# Design review: a minibinder against flagellar FliJ

The target was FliJ, a flagellar protein from Marinagarivorans; the sequence used may represent one domain of it.

Target sequence: MSDKTKRMSLILELAEKDVESAANTFADAKARLASERHKLDDILNYLNDYAAANEAGNLRLSSEQLMRQRAFVGQLSQAQSQQRLLIAQNERDVEHKKSLWQKAHLKQRAMQDLVKRMSDEAQAQADKKEEKLLDEWAQQQFVRSESHAKLH

Starting 63-residue minibinder: MDREERERKLREMEEFARRNPDSEELQEVLAKVREAFESGDERKFRQYALEFRGERIQILLQR

In silico complex, binder last:
């Protein structure tokens, strides 16, 4: 009985640890996705601020500095596309990790249900054994009582 | 643009630069941003802050 209870407790503990591990992995994937989205935001905000500053005449650059900056801005279109692809990859990884977390959670619930059924069966068997012992005790009391009465 | 906002932006730039000590370009631009902040030159601050953000983007995209 104590050993069976210890085994069931261990099984549930392992399932709970699996859920926790999957939850941590899922959280890490979400953090990476947020980080990559921030990089895209940085690119887009830079382009907007650059265009606004250039139109307002707030940039005082040499001809060489201007050419280098134009080349950098031109490269940002390709960087933007590559960042969007990376974000899409990270979005898929997040969905995958979410699926793994959901599966671990369902497995834990299944193990909880199994343990409950086994506990209910063990209790039912204990109740049956107790009932038999009480019947046997009652019959023994009847036999002892009948024997005592005959001595008189 | 108020001074408190410029100071907040400068602190953010300093934090990023501290994590990237090997980029000479980033450190040079940060020095220009600091100089513009201390002098109160808002136009230069905005210009050098934009340049800093460009250097930051180049670093982030390498990772």
């Amino acid at each position: 009985m104590s050993d069976k209870t210890k085994r069931m407790s261990l099984i549930l503990e392992l399932a709970e640890k699996d859920v926790e591990s999957a939850a941590n992995t899922f959280a890490d994937a979400k953090a990476r996705l947020a980080s990559e989205r921030h990089k895209l935001d940085d690119i887009l905000n830079y382009l907007n601020d650059y265009a606004a500053a250039n139109e307002a005449g707030n940039l005082r650059l040499s001809s060489e500095q201007l050419m280098r900056q134009r080349a950098f801005v031109g490269q940002l279109s390709q960087a933007q596309s590559q960042q969007r692809l990376l974000i899409a990859q990270n979005e898929r990884d997040v969905e995958h990790k979410k699926s793994l977390w959901q599966k671990a959670h369902l497995k834990q619930r299944a193990m909880q249900d199994l343990v409950k059924r086994m506990s209910d069966e063990a209790q039912a068997q204990a109740d049956k054994k107790e009932e038999k012992l009480l019947d046997e005790w009652a019959q023994q009391q009847f036999v002892r009582s009948e024997s005592h009465a005959k001595l008189h | 643009m108020d001074r408190e906002e410029r100071e907040r932006k400068l602190r953010e730039m300093e934090e990023f630069a501290r994590r990237n000590p090997d980029s000479e370009e980033l450190q040079e631009v940060l020095a220009k941003v600091r100089e513009a902040f201390e002098s109160g030159d808002e136009r230069k601050f905005r210009q050098y802050a934009l340049e800093f953000r460009g250097e930051r983007i180049q670093i982030l995209l390498q990772r």

The site comprised two helical stretches of the target, Lys39 to Ala53 and Gln65 to Gln83, and the intervening loop residues Asn58 to Leu61. The binder lay against it through its third helix. Nothing here was made or assayed, and all structures and binding outcomes were computed. Each round mutated the baseline, the best design so far.

## 1. R43K and L50V

With R43K and L50V, predicted affinity fell sharply. Binder Arg43 had hydrogen-bonded to the target's Asn58 backbone, and Leu50 had rested against target Tyr46 and Tyr50. Valine may have been too short to reach those rings, but the variant could not be placed reliably.

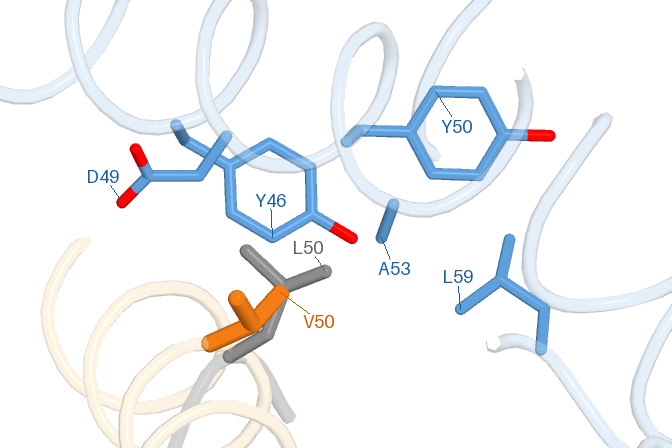
L50V beside target Tyr46 and Tyr50, with the old side chain gray, the new one orange and target residues blue. Only one of the repeated predictions is pictured each time, with dashes for its possible hydrogen bonds; the discussion ignores those that don't recur across predictions.

## 2. R43N and G54Y

For R43N with G54Y, the computed binding verdict was unfavorable. Binder Gly54 had grazed target Tyr46 and Phe72, perhaps leaving little room for a ring, while asparagine shortened the side chain facing the target loop. No dependable pose emerged to check either effect.

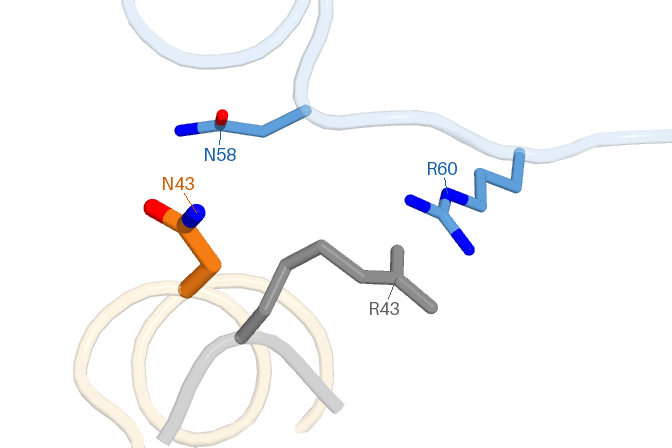
R43N near target Asn58 and Arg60.

## 3. Q47K and R53Q

When Q47K and R53Q were made, predicted binding stayed roughly put. Lys47 lost glutamine's hydrogen bond to the target's Arg60 backbone. Gln53 gave up the salt bridge to target Asp49 but stayed against Tyr46. New packing between binder Leu50 and target Asp49 may have compensated. The baseline was unchanged.

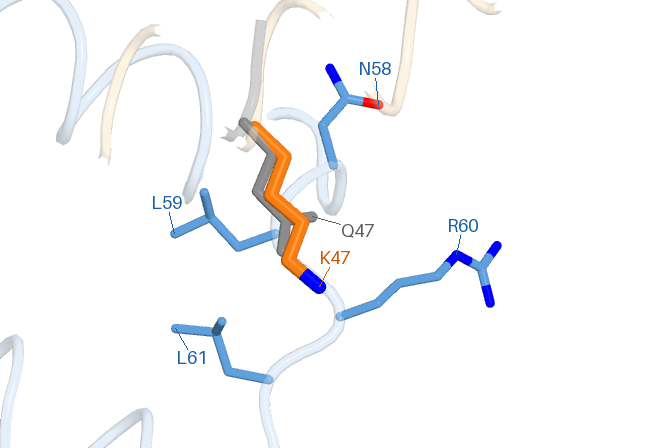
Q47K beside target Leu59, Arg60 and Leu61.

## 4. R56N and I57R

What followed R56N and I57R was a steep drop in predicted binding. Binder Arg56 had paired with target Asp42, and Ile57 had nestled among target Asp42, Ile43, Tyr46 and Phe72. Putting a charge into that largely hydrophobic patch was a plausible cost, though the pose was uncertain.

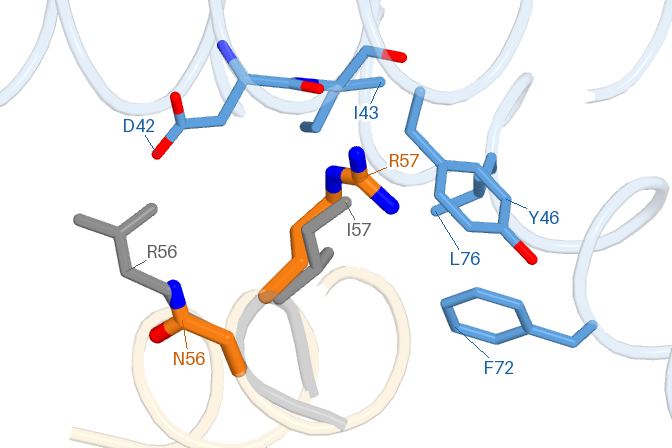
I57R and R56N laid onto the earlier pose, with target Asp42, Ile43, Tyr46 and Phe72.

## 5. D22G and E55R

For the D22G and E55R variant, predicted affinity rose far above the baseline. Glu55 had made no lasting contact, whereas Arg55 lay against target Phe72, as arginine's long chain and flat end often do with rings. Binder Leu50 and Leu61 gained packing with target Asp49 and Lys39 respectively, and Gln58 hydrogen-bonded to target Gln75. Binder loop position 22 had no stable contact either way, though an indirect contribution remained possible. Both mutations were carried forward.

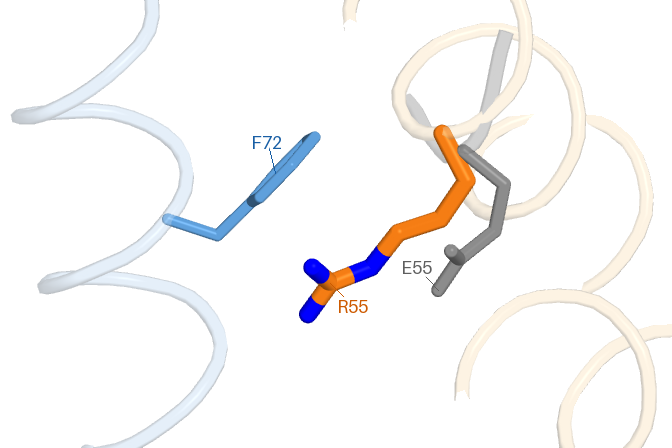
E55R beside target Phe72.

## 6. I57Y and L61E

With I57Y and L61E, modelled affinity fell heavily. Both original side chains had touched target Ile43. A bulky ring and a carboxylate probably suited that aliphatic surface poorly, but no trustworthy pose was obtained.

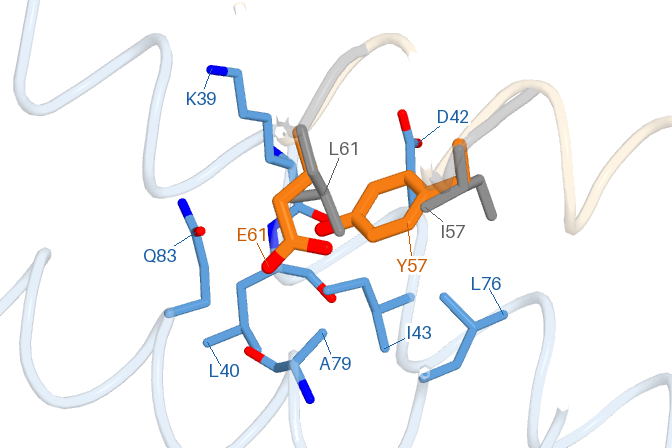
I57Y and L61E laid onto the earlier pose, with target Lys39, Asp42 and Ile43.

## 7. R43Q and G54S

For R43Q with G54S, the predicted verdict was strongly unfavorable. Glutamine shortened the binder's reach toward target Asn58, and serine added a polar group near target Tyr46, Phe72 and Leu76. Without a reliable complex, the cause stayed unresolved.

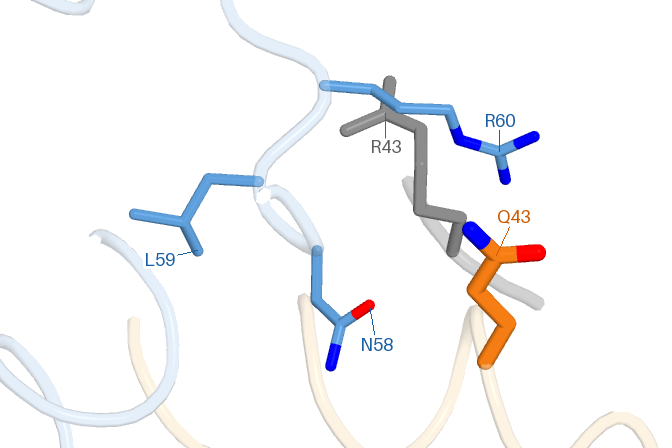
R43Q near target Asn58, Leu59 and Arg60.

## 8. Q58M and R63Q

When Q58M and R63Q were made, predicted binding went up. Met58 kept the contact with target Phe72 and traded a hydrogen bond to Gln75 for packing against target Leu76, suggesting that a flexible nonpolar chain suited this patch. The binder's terminal residue 63 only brushed target Lys39 before and after. Both mutations entered the baseline.

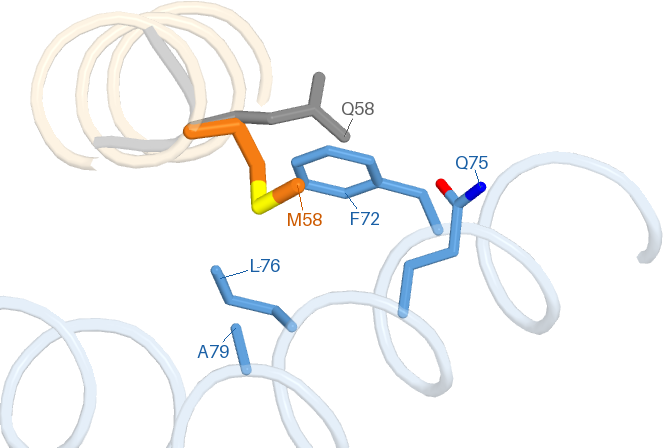
Q58M among target Phe72, Gln75 and Leu76.

## 9. Q47A and L50E

The result of Q47A and L50E was a large fall in predicted binding. Ala47 lost the hold on target Leu59 and the Arg60 backbone, while Glu50 brought a probably repulsive charge near target Asp49 and left Tyr50. New contacts, including a salt bridge from binder Glu51 to target Arg68, did not make up the difference.

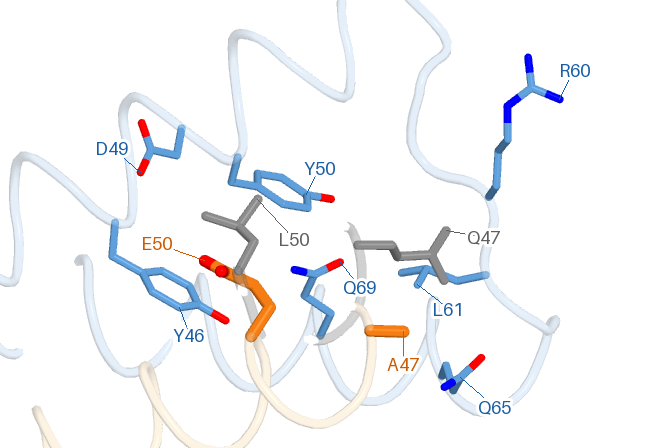
L50E and Q47A with target Tyr46, Asp49, Tyr50 and Arg60.

## 10. R43E and R55E

For the R43E and R55E variant, computed affinity fell far below the baseline. Glu43 turned a like-charge encounter with target Arg60 into a salt bridge, but lost the bond to target Asn58. Glu55 scarcely reached target Phe72, and binder Gln47 and Leu50 each lost some packing. These losses apparently outweighed the charge pairing.

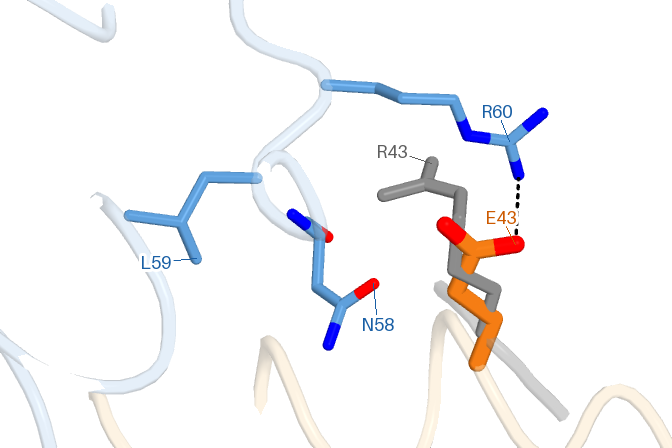
R43E beside target Asn58 and Arg60.

## 11. R53K and L61P

With R53K and L61P, predicted affinity dropped steeply. Binder Arg53 had engaged target Tyr46, Asp49 and the Asn45 backbone. Lysine offered fewer hydrogen bonds, and proline may have distorted the binder's helix end near target Lys39 and Ile43. The pose was too uncertain to tell.

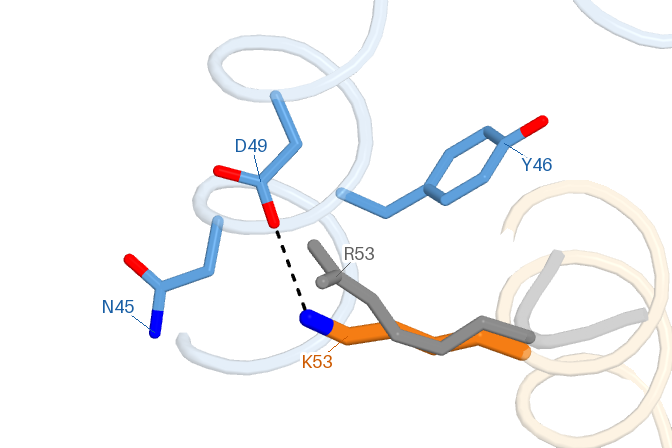
R53K near target Asn45, Tyr46 and Asp49.

## 12. Q47K and I57T

For Q47K with I57T, the modelled verdict was strongly unfavorable. Lys47 again only skimmed the target loop. Thr57 still met target Asp42 and Ile43, but both it and binder Arg53 lost their packing with target Tyr46. Since Q47K had been tolerated in round 3, suspicion fell on the smaller, more polar threonine, although the backgrounds differed.

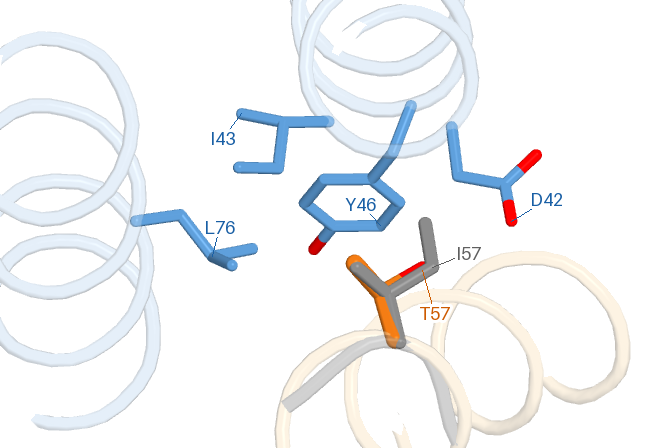
I57T beside target Asp42, Ile43 and Tyr46.

## 13. Y48E and R55H

When Y48E and R55H were made, expected binding went down sharply. Glu48 lost tyrosine's faint contact with target Gln65, His55 remained against target Phe72, and binder Leu50 slipped off target Asp49. These modest changes did not explain so large a drop.

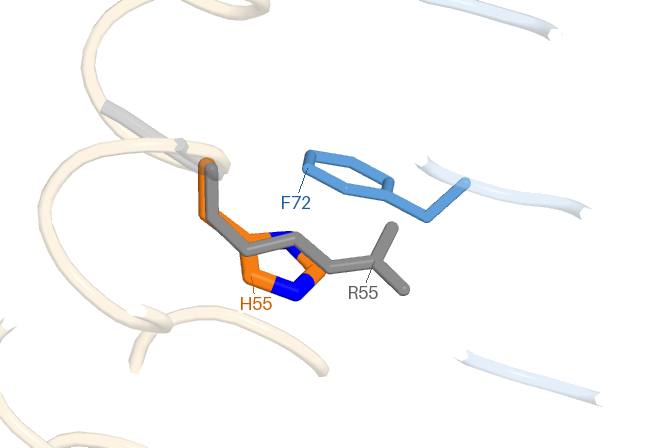
R55H beside target Phe72.

## 14. R55Y and L61A

What followed R55Y and L61A was a major loss of predicted binding. Tyr55 still covered target Phe72, but Ala61 no longer reached target Ile43 and hardly met Lys39. Binder Arg43 and Gln47 also lost their hydrogen bonds to the target loop, suggesting a less securely seated helix.

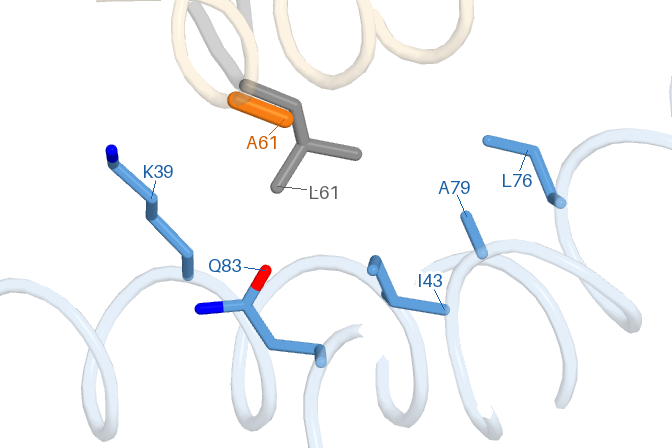
L61A near target Lys39 and Ile43.

## 15. G54N and R55K

For the G54N and R55K variant, predicted affinity sank far below the baseline. Asn54 hydrogen-bonded to target Tyr50 and touched Phe72, but Lys55 made no lasting contact. The binder shifted, and its Arg43 left the target loop, possibly because asparagine needed more room than glycine.

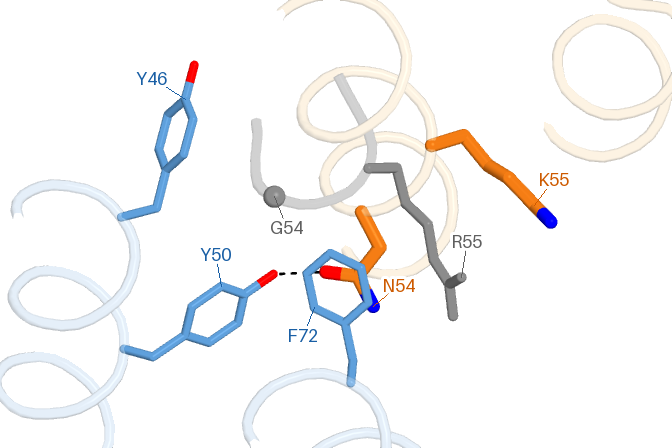
G54N and R55K with target Tyr46, Tyr50 and Phe72.

## 16. Q47Y and L61E

With Q47Y and L61E, computed affinity fell greatly. The pair replaced the glutamine bonded to the target's Arg60 backbone and the leucine covering target Lys39 and Ile43. Both ends of the interface may have suffered, though the variant had no convincing placement.

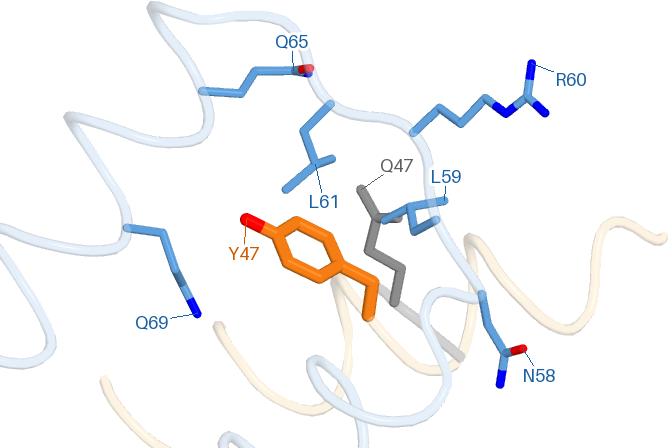
Q47Y near target Leu59, Arg60 and Leu61.

## 17. R43S and L60I

For R43S with L60I, the predicted verdict was about neutral. Ser43 had no stable target contact, while Ile60 settled against target Lys39, which leucine had only grazed. Either binder Arg43 was dispensable or the new packing offset its loss. Neither mutation was kept.

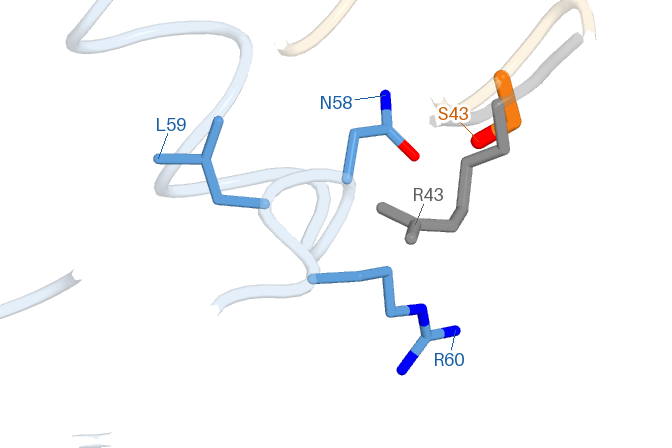
R43S near target Asn58 and Arg60.

## 18. R53V and Q63E

When R53V and Q63E were made, predicted binding went far down. Val53 still touched target Tyr46 but lost the Asp49 salt bridge and Asn45 backbone bond, while binder Glu63 gained a backbone hydrogen bond with target Lys39. Round 3 had tolerated losing that bridge, so valine's short, branched shape, poorly suited to helices, may also have mattered.

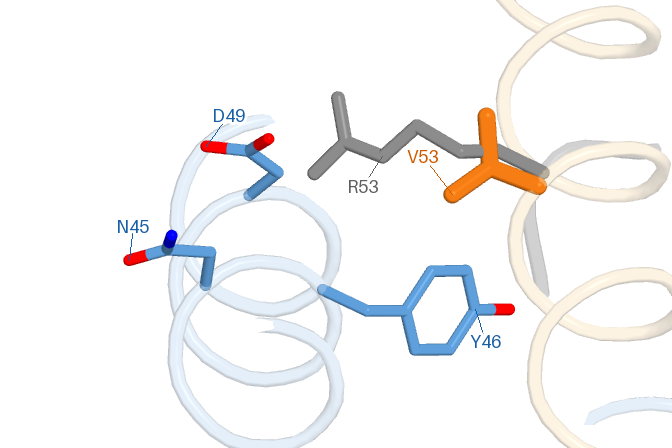
R53V beside target Asn45, Tyr46 and Asp49.

## 19. Y48W and E51I

The result of Y48W and E51I was a rise in predicted binding. The old side chains had only brushed target Gln65 and Gln69 respectively. Trp48 and Ile51 packed against those residues, and both reached target Leu61, plausibly forming a hydrophobic cluster. Binder Gln47 joined them there and Arg55 hydrogen-bonded to target Gln69, although Leu50 lost contact with target Asp49. Both mutations were kept.

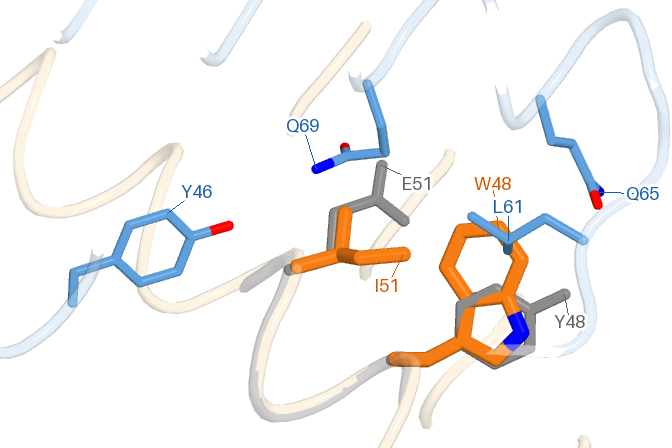
E51I and Y48W with target Leu61, Gln65 and Gln69.

## The final design

The best design carried D22G, Y48W, E51I, E55R, Q58M and R63Q, and was predicted to bind far better than the start. Its confidently modelled interface also included a salt bridge from Glu28, in the binder's second helix, to target Arg68.

Final sequence: MDREERERKLREMEEFARRNPGSEELQEVLAKVREAFESGDERKFRQWALIFRGRRIMILLQQ

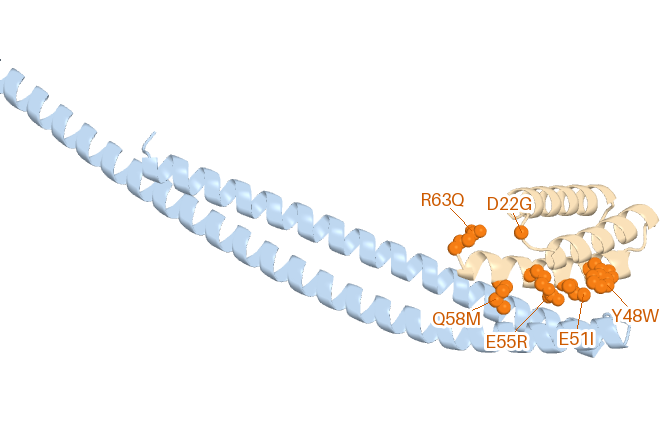
The final complex, with the target pale blue, the binder pale orange and side chains differing from the start as orange spheres.

## What this target wanted

The predictions favored a largely nonpolar face on the binder's third helix: Leu50 against target Tyr46 and Tyr50, Ile57 and Leu61 around target Ile43, Met58 against target Phe72 and Leu76, and Trp48 and Ile51 around target Leu61. Alongside these, they favored arginine at 55 over target Phe72, a long polar side chain at 53 near target Asp49, and glutamine at 47 against the target loop, although lysine there was tolerated once. Binder Arg43 appeared replaceable in one pairing.

The predictions disfavored variants with charged or smaller residues at binder positions 50, 57 or 61, proline in the helix, or larger residues in place of Gly54. A new salt bridge did not rescue variants that lost packing. Because mutations always came in pairs, these preferences for individual positions remained inferences.